The target was the microcin J25-processing protein McjB C-terminal domain-containing protein from Sphingobium.

Target sequence: MLSLDLFGAPTARCGDGVVTLDFEADAYSCHYDPVDHGWEVGAEPRLPIWREPEAPDDRLEAGDRRLFMRAWCAALPSFFRKPIRSLMIEAMHLGQAPFRRSAASAHDLAARFERMNLYLPYRASCLLRAYALLHYLSYHGRSADWVIGVQLFPFRAHCWLAIDDMLIGERVHLIEDYVPIFRLRQS

Starting minibinder sequence: MSRRVSKERNVALEERFAADVPPDEEIRVDLVYNRDGELSGIGVTVNGKLALEIDEDVAEALLDALERA

Structure prediction before any mutation:
């Protein structure tokens, strides 16, 4: 379980390097820190084993397009005006919103969201997509954890949503090599 | 900023700066990446205090020079 401290600087080890997510700087910093290999076995953290939902139902219901547009209208201004920490704080508030819980699961809702995303004329970054999906889930009384993962040599960052070890709106093969550095728990 | 970041350039930069930290001093070189994963700077800390900060343009020029060395 990774640190949930939005006012700290969570870290992750990626081989011979260490990555820090600096919420104050809205940036990542990386430095070389090779493991001392005496005769000790390396103590690198094990990567989580993620799962995908089987055959989620992406059939739209009445009002889904309206809530989809509402989610993007809410997400876009905040995303371009606020640092990651503020977006994470907003996401916590979304998880506590008193919307009526849909009969549809978060997996099904994410599938609907991704199906509707096909009509957008642009491709959102992973961070923006996750933030918008959290809005859409909240309108259906659902939530998910927001996970940030990193890798080194070379540096890459990615984010996705999850409930326990189940990916929401994300594929295992795209994220299986990332080390989680931060996880925003929703409930 | 461009999402196209050379994989080779990133690896070379990370390896070059990582190898510059002598074991008898507490000098640390940090590569800084913005939230889009693009190199945005280099920080040098000496004994836990920031001693030098290099912006994106200088960092990319330095990487180019190191790759040619």
């Amino acid at each position: 379980m990774l640190s949930l401290d939005l006012f700290g600087a969570p870290t992750a080890r990626c081989g011979d390097g260490v990555v820090t997510l600096d919420f104050e700087a809205d940036a990542y910093s990386c430095h070389y820190d090779p493991v001392d290999h005496g005769w000790e076995v390396g103590a690198e953290p094990r990567l989580p084993i993620w799962r995908e939902p089987e055959a989620p139902d992406d059939r739209l219901e009445a009002g889904d397009r309206r809530l989809f547009m509402r989610a993007w209208c809410a997400a876009l201004p905040s995303f371009f005006r606020k640092p990651i920490r503020s977006l994470m704080i907003e996401a916590m508030h979304l998880g506590q919103a008193p919307f009526r819980r849909s009969a549809a699961s978060a997996h099904d809702l994410a599938a609907r969201f991704e199906r509707m995303n096909l009509y957008l004329p642009y491709r959102a970054s992973c961070l923006l997509r996750a933030y918008a999906l959290l809005h859409y889930l909240s309108y259906h009384g659902r939530s998910a954890d927001w996970v940030i993962g990193v890798q080194l040599f070379p540096f890459r960052a990615h984010c996705w949503l999850a409930i326990d070890d189940m990916l929401i709106g994300e594929r295992v093969h795209l994220i299986e090599d990332y080390v989680p550095i931060f996880r925003l728990r929703q409930s | 900023m461009s999402r196209r970041v050379s994989k080779e350039r990133n690896v070379a930069l990370e390896e070059r700066f990582a190898a510059d930290v002598p074991p008898d001093e507490e000098i640390r070189v940090d590569l800084v990446y913005n939230r889009d994963g693009e190199l945005s700077g280099i920080g040098v800390t000496v004994n836990g205090k920031l001693a030098l900060e290099i912006d994106e343009d200088v960092a990319e020029a330095l990487l180019d020079a190191l790759e040619r060395a």

All structures and effects on binding described here were predicted by computation, not measured.

## Mutant 1: E14F/D30Y

Binder E14, in helix 1, hydrogen-bonded to the backbone of target F153 and F155 and lay against F153 and P154. Binder D30, in strand 1, grazed target S29, C30 and H31. E14F/D30Y yielded a binder predicted to grip less firmly than the starting design. It could not be placed reliably on the target. Phenylalanine cannot make glutamate's hydrogen bonds, but either replacement may have been responsible.

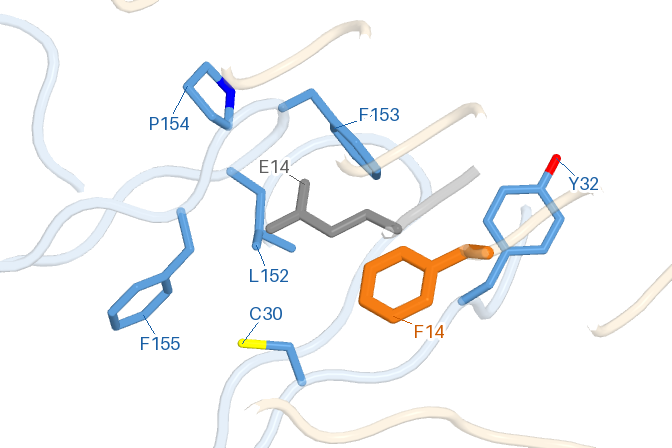
E14F laid onto the earlier pose near target F153, P154 and F155, with the old side chain gray, the new one orange and target residues blue. Each close-up shows one of several predicted models, with close polar atoms joined by dashes; the discussion ignores those that don't recur across predictions.

## Mutant 2: N10S/A18Q/Y33H/R35S

In helix 1, binder N10 brushed target P154, and A18 rested on target Y32. In strand 1, Y33 paired backbones with target Y28 and touched target C30 and F155. Binder loop residue R35 formed a salt bridge with target D26, hydrogen-bonded to the backbone of target F79 and K82, and lay against F79 and I84.

In this variant, the modelled bond with the target was far weaker than at the start. No dependable pose emerged. Serine is probably too short to stand in for arginine, though that change was not isolated.

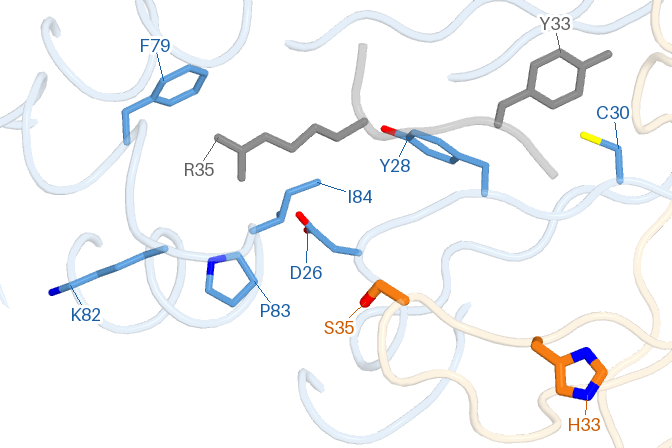
R35S and Y33H laid onto the earlier pose, with target D26, Y28, C30, F79, K82 and I84.

## Mutant 3: R28Y

Binder R28, in strand 1, leaned on target H31. The predicted affinity of R28Y came out behind the starting design, still the current lead. Its placement was uncertain, but a rigid ring may have fitted here less readily than a flexible chain.

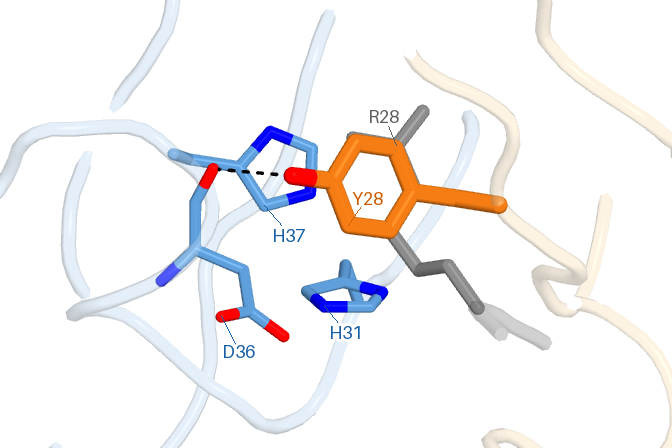
R28Y with target H31, D36 and H37.

## Mutant 4: R28Q/D36E

Binder R28, against target H31, was replaced along with binder loop residue D36, which had no stable contact. With R28Q/D36E, predicted binding went up sharply, and this became the current lead.

Q28 still touched target H31 and now hydrogen-bonded to it, while E36 skimmed target F79 and S125. Binder K7 gained a salt bridge with target D16, and binder R4 reached target P154, near the like-charged R156. The neutral amide plausibly suited the histidine, although the two replacements were not separated.

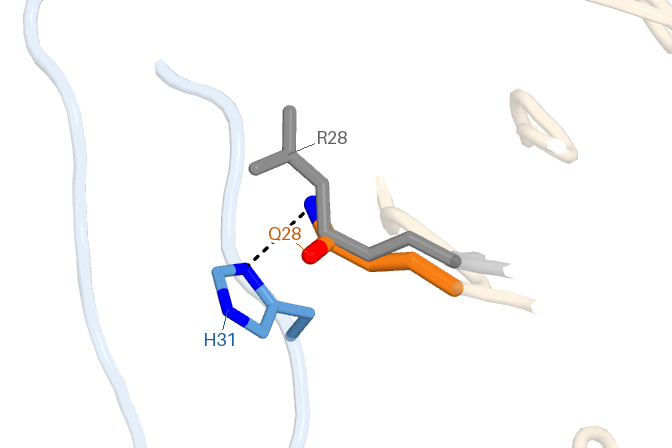
R28Q with target H31.

## Mutant 5: Y33F

Binder Y33 paired with the backbone of target Y28 and sat against target C30 and F155. Owing to Y33F, the modelled complex weakened. F33 kept all those interactions without the hydroxyl, so the contacts did not explain the loss.

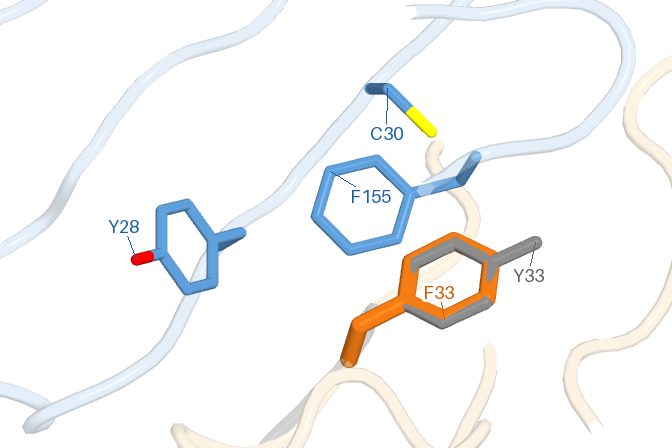
Y33F with target Y28, C30 and F155.

## Mutant 6: K49R

Binder K49, in strand 3, had no lasting contact with the target. When it came to K49R, predicted binding stayed about where it was, and the replacement was not kept. Arginine preserved the charge and likewise found no partner.

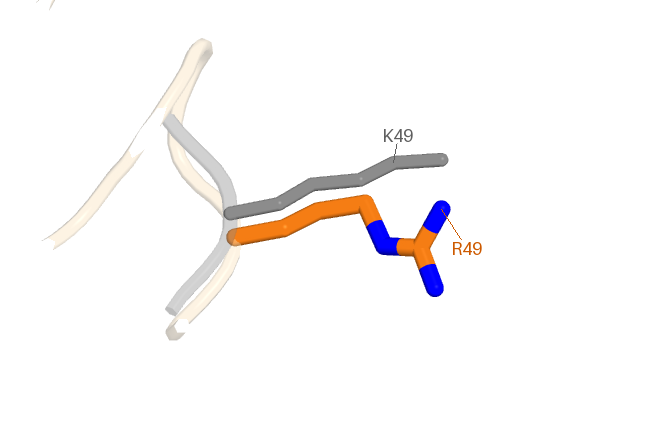
K49R, with no target residue close enough to draw.

## Mutant 7: Y33D/N34D

Binder Y33 engaged target Y28, C30 and F155, while its loop neighbour N34 lightly touched target D26 and Y28. Y33D/N34D gave a binder expected to hold far less firmly than the current lead. No reliable pose was found. Losing the ring and bringing negative charges near target D26 could both have hurt.

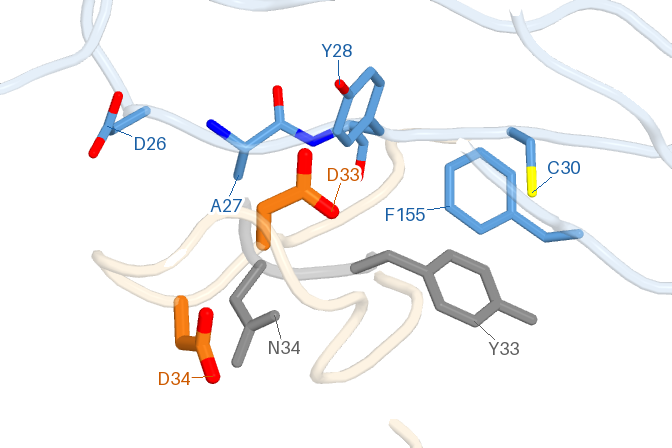
Y33D/N34D laid onto the earlier pose, with target D26, Y28, C30 and F155.

## Mutant 8: R4Q/V11I/L31E/R35K

Binder loop residue R4 touched target P154, helix residue V11 touched target Y32, and strand residue L31 paired backbones with target C30. Binder R35 held target D26, F79, K82 and I84. In this variant, the computed bond was weaker than in the current lead.

Q4 lost contact, whereas I11 and E31 kept their predecessors' interactions. K35 retained the hydrogen bonds to the target backbone but not the salt bridge. Binder K7 also lost its salt bridge, and the hydrogen bonds to target H31 rearranged. Lysine may have been an incomplete substitute for arginine's broad guanidinium group, among other possible causes.

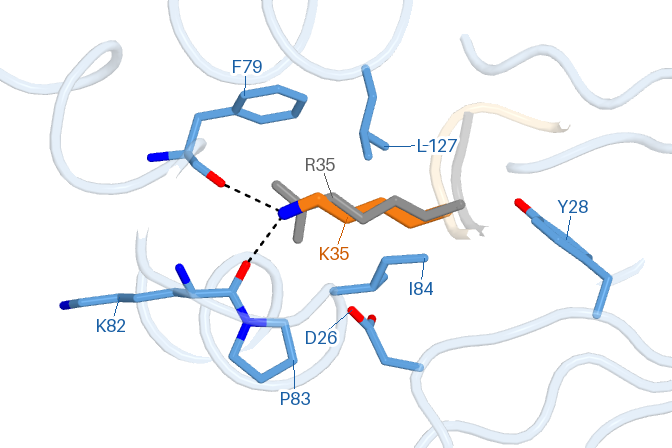
R35K with target D26, F79, K82 and I84.

## Mutant 9: N10D

In the current lead, binder N10 lay against target Y32 and F153. The predicted affinity of N10D came out far behind. D10 made no stable contact, binder R4 left target P154, and binder K7 lost its salt bridge with target D16. Since the size hardly changed, the likely problem was a carboxylate that gives up water reluctantly beside aromatic rings.

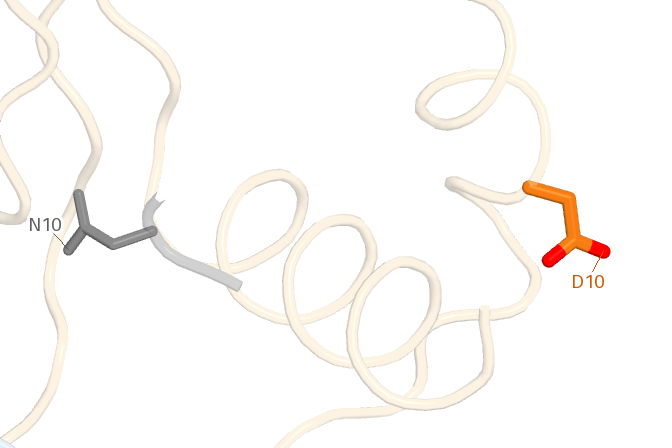
N10D, with the old binder laid onto the new pose and no target residue close enough to draw.

## Mutant 10: N10Y

Binder N10, against target Y32 and F153, was next replaced with tyrosine. With N10Y, predicted binding went up, making this the current lead. Y10 kept those partners and also reached target C30 and H31. A large, uncharged ring probably covered this aromatic patch more fully.

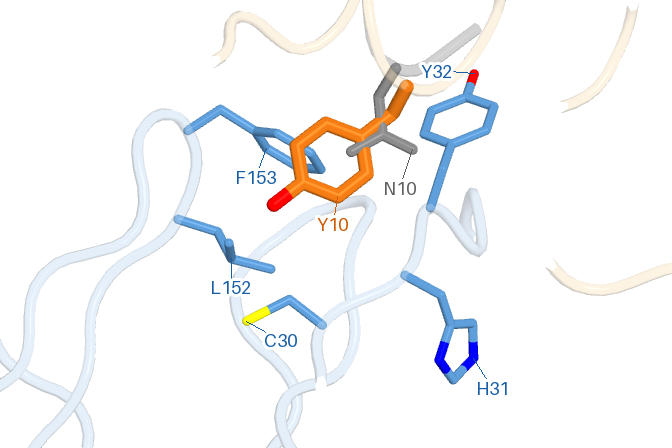
N10Y with target C30, H31, Y32 and F153.

## Mutant 11: L31V/L66V

Binder L31 paired with the backbone of target C30, while L66, in helix 2, had no regular partner. With L31V/L66V, the modelled complex stayed about as strong as before, and the current lead was retained. V31 kept the pairing, presumably because a main-chain hydrogen bond does not need leucine's extra length.

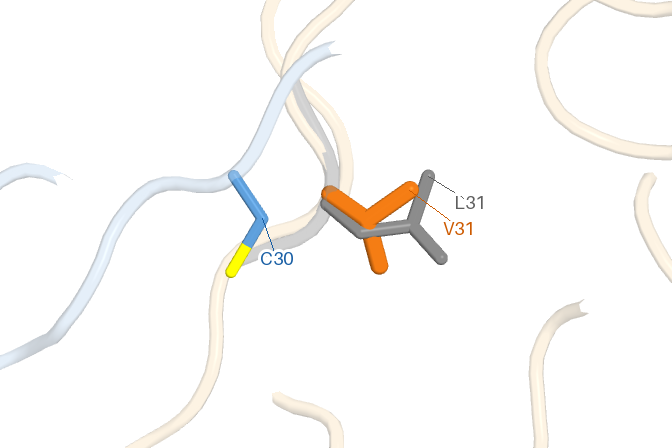
L31V with target C30.

## Mutant 12: R4Y/V11F/V32L/R35N

Binder R4 and V11 touched target P154 and Y32, respectively, and V32, in strand 1, grazed target A27, Y28 and S29. Binder R35 linked target D26 with the backbone of F79 and K82. For this combination, predicted binding got worse.

Y4 and F11 kept the same partners, and L32 settled against target S29. N35 hydrogen-bonded to target D26 and touched I84, but lacked the salt bridge and the bonds to the backbone. Its shorter reach and missing charge may have contributed.

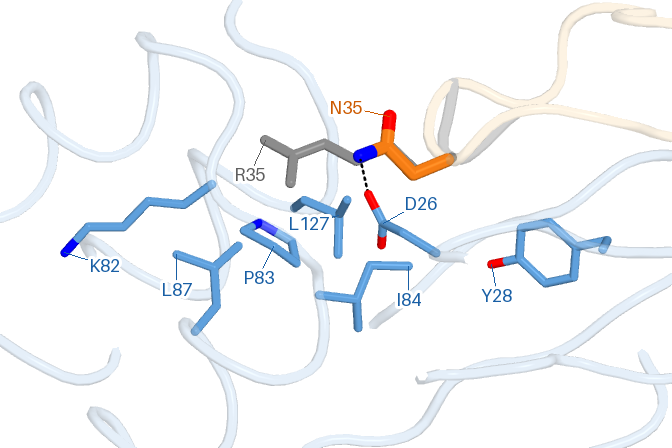
R35N with target D26, Y28, K82 and I84.

## Mutant 13: R4H/V11M/Q28N/V32R

Binder R4 rested on target P154, V11 on target Y32, and V32 lightly on target A27 to S29, while Q28 hydrogen-bonded to target H31. These replacements yielded a binder predicted to grip much less firmly than the current lead.

H4 and M11 preserved the packing, and R32 only brushed target Y28 and S29. N28 lost target H31, perhaps because its amide sat on a shorter chain, though the cost could not be assigned to one replacement.

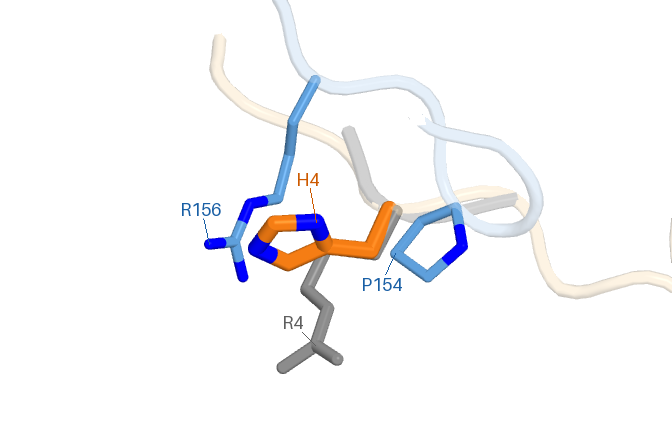
R4H with target P154 and R156.

## Mutant 14: Y10R/Q28R

Binder Y10 covered target C30, H31, Y32 and F153, and binder Q28 hydrogen-bonded to target H31. In the Y10R/Q28R variant, the predicted bond was far weaker than in the current lead. R10 merely grazed target F153, and R28 touched target H31 without the hydrogen bond. Taken with N10D, this suggested that either charge was unwelcome at position 10, although Q28R may have shared the blame.

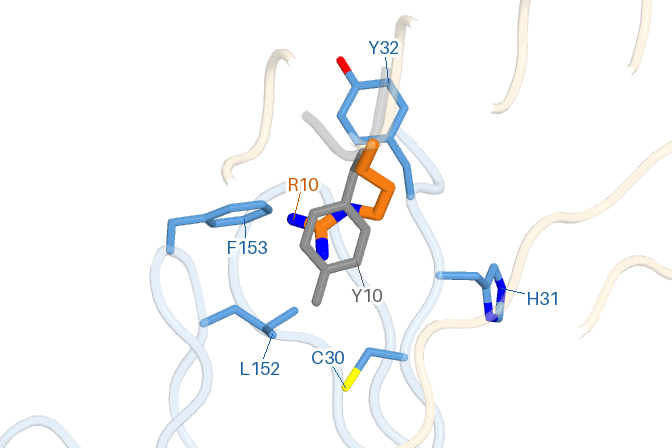
Y10R with target C30, H31, Y32 and F153.

## Mutant 15: R4Q/Y10Q/E14L/Q28R

Binder R4 touched target P154, Y10 covered the aromatic patch, E14 by now rested on target Y32, and Q28 bonded to target H31. The computed affinity of this variant came out about even with the current lead, which stayed in place.

Q4 met target P154, Q10 kept only target F153, L14 skimmed target Y32, and R28 leaned on target H31. These sparser contacts did not explain the tie, but evidently neither Y10 nor Q28 was indispensable.

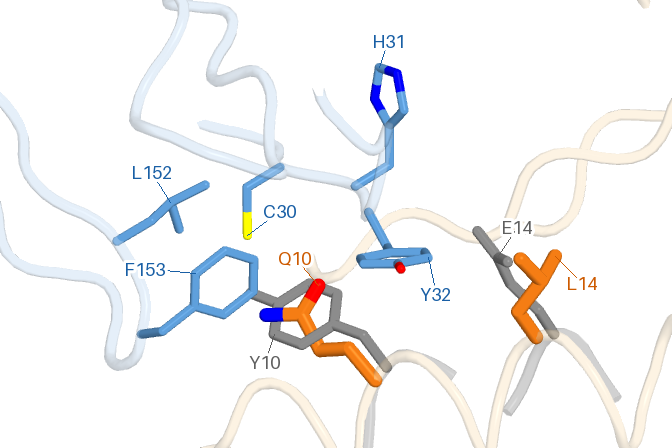
Y10Q and E14L with target C30, H31, Y32 and F153.

## Mutant 16: R9T/D24G/L31V/Y33F

Binder R9, in helix 1, and D24, in a loop, had no stable target contacts. Binder L31 and Y33 paired backbones with target C30 and Y28, respectively, and Y33 also touched target C30 and F155. Owing to these replacements, the modelled complex strengthened, and all were carried into the current lead.

T9 and G24 remained unengaged, V31 and F33 kept the old interactions, and binder Y10 lost its packing against target Y32. The contacts offered no clear reason for the gain. Y33F alone had been unfavorable, so the surrounding sequence probably mattered.

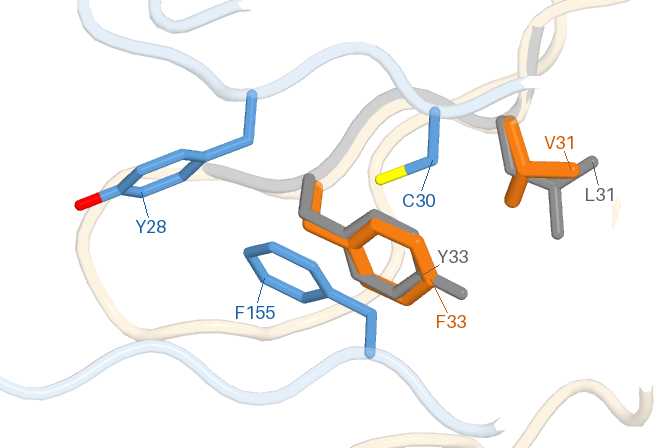
Y33F and L31V with target Y28, C30 and F155.

## Mutant 17: V29A

Binder V29, in strand 1, made glancing contact with target C30 and H31. As for V29A, predicted binding stayed roughly where it was, and valine was retained. A29 touched the same residues just as lightly, suggesting that this side chain added little to the interface.

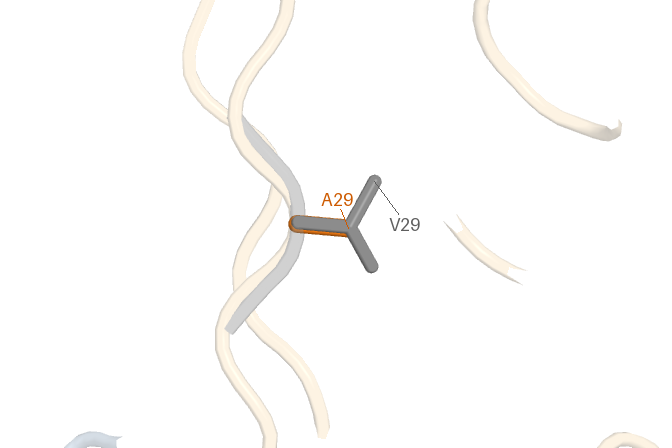
V29A, with no target residue close enough to draw.

## Mutant 18: Y10W/E14H/R35L/E36S

Binder Y10 lay against target C30, H31 and F153, and E14 against target Y32. Binder R35 held target D26, F79, K82 and I84, while E36 brushed target F79 and S125. This combination gave a binder expected to grip less firmly than the current lead.

W10 additionally reached target L152, but H14 and S36 had no stable partners. L35 nestled against target D26, Y28, I84 and L127. The added packing may have failed to repay the loss of arginine's polar bonds.

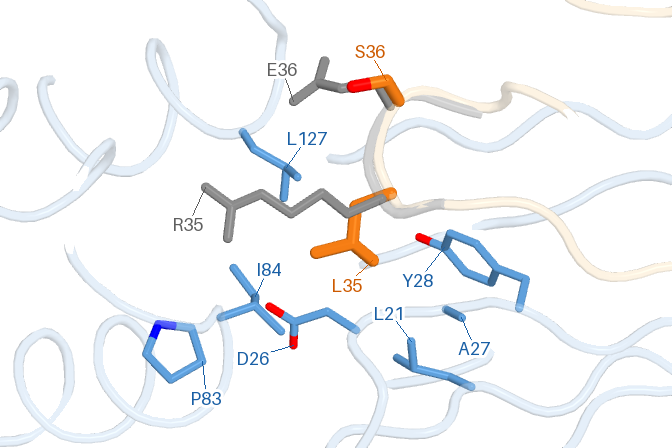
R35L and E36S with target D26, Y28, I84 and L127.

## The resulting design

The best design was mutant 16, predicted to bind far better than the start. It carried R9T/N10Y/D24G/R28Q/L31V/Y33F/D36E.

Final sequence: MSRRVSKETYVALEERFAADVPPGEEIQVDVVFNREGELSGIGVTVNGKLALEIDEDVAEALLDALERA

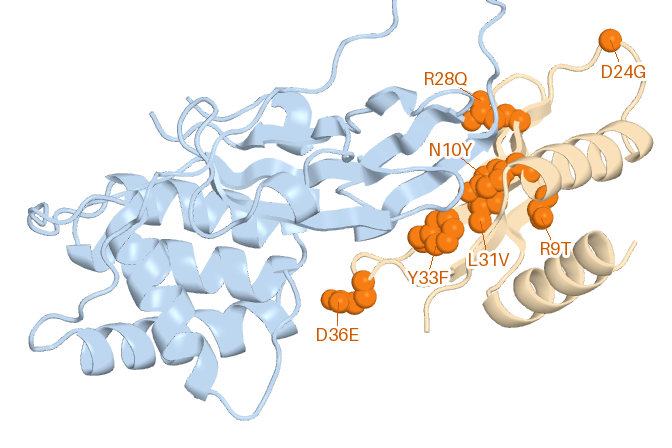
The whole final complex, with the target pale blue, the binder pale orange and side chains that differ from the start as orange spheres.

## What the target wanted

The predictions favored a binder strand that paired through positions 31 and 33 with the backbone of target C30 and Y28. Leucine or valine served at 31, and tyrosine or phenylalanine, depending on context, at 33. The best design also hydrogen-bonded to target H31 through Q28 and D30, although arginine at 28 was tolerated in some settings.

In helix 1, the predictions preferred an uncharged residue at 10, with tyrosine the only replacement shown to help on its own. Around it, binder K7 formed a salt bridge with target D16, while V11 and E14 rested on target Y32. In the loop, they favored arginine at 35, long enough to join target D26 to the backbone of F79 and K82. Every mutant lacking it fell behind, though each carried other replacements too.

The predictions argued against charge at binder position 10, tyrosine at 28, aspartates together at 33 and 34, and giving up R35.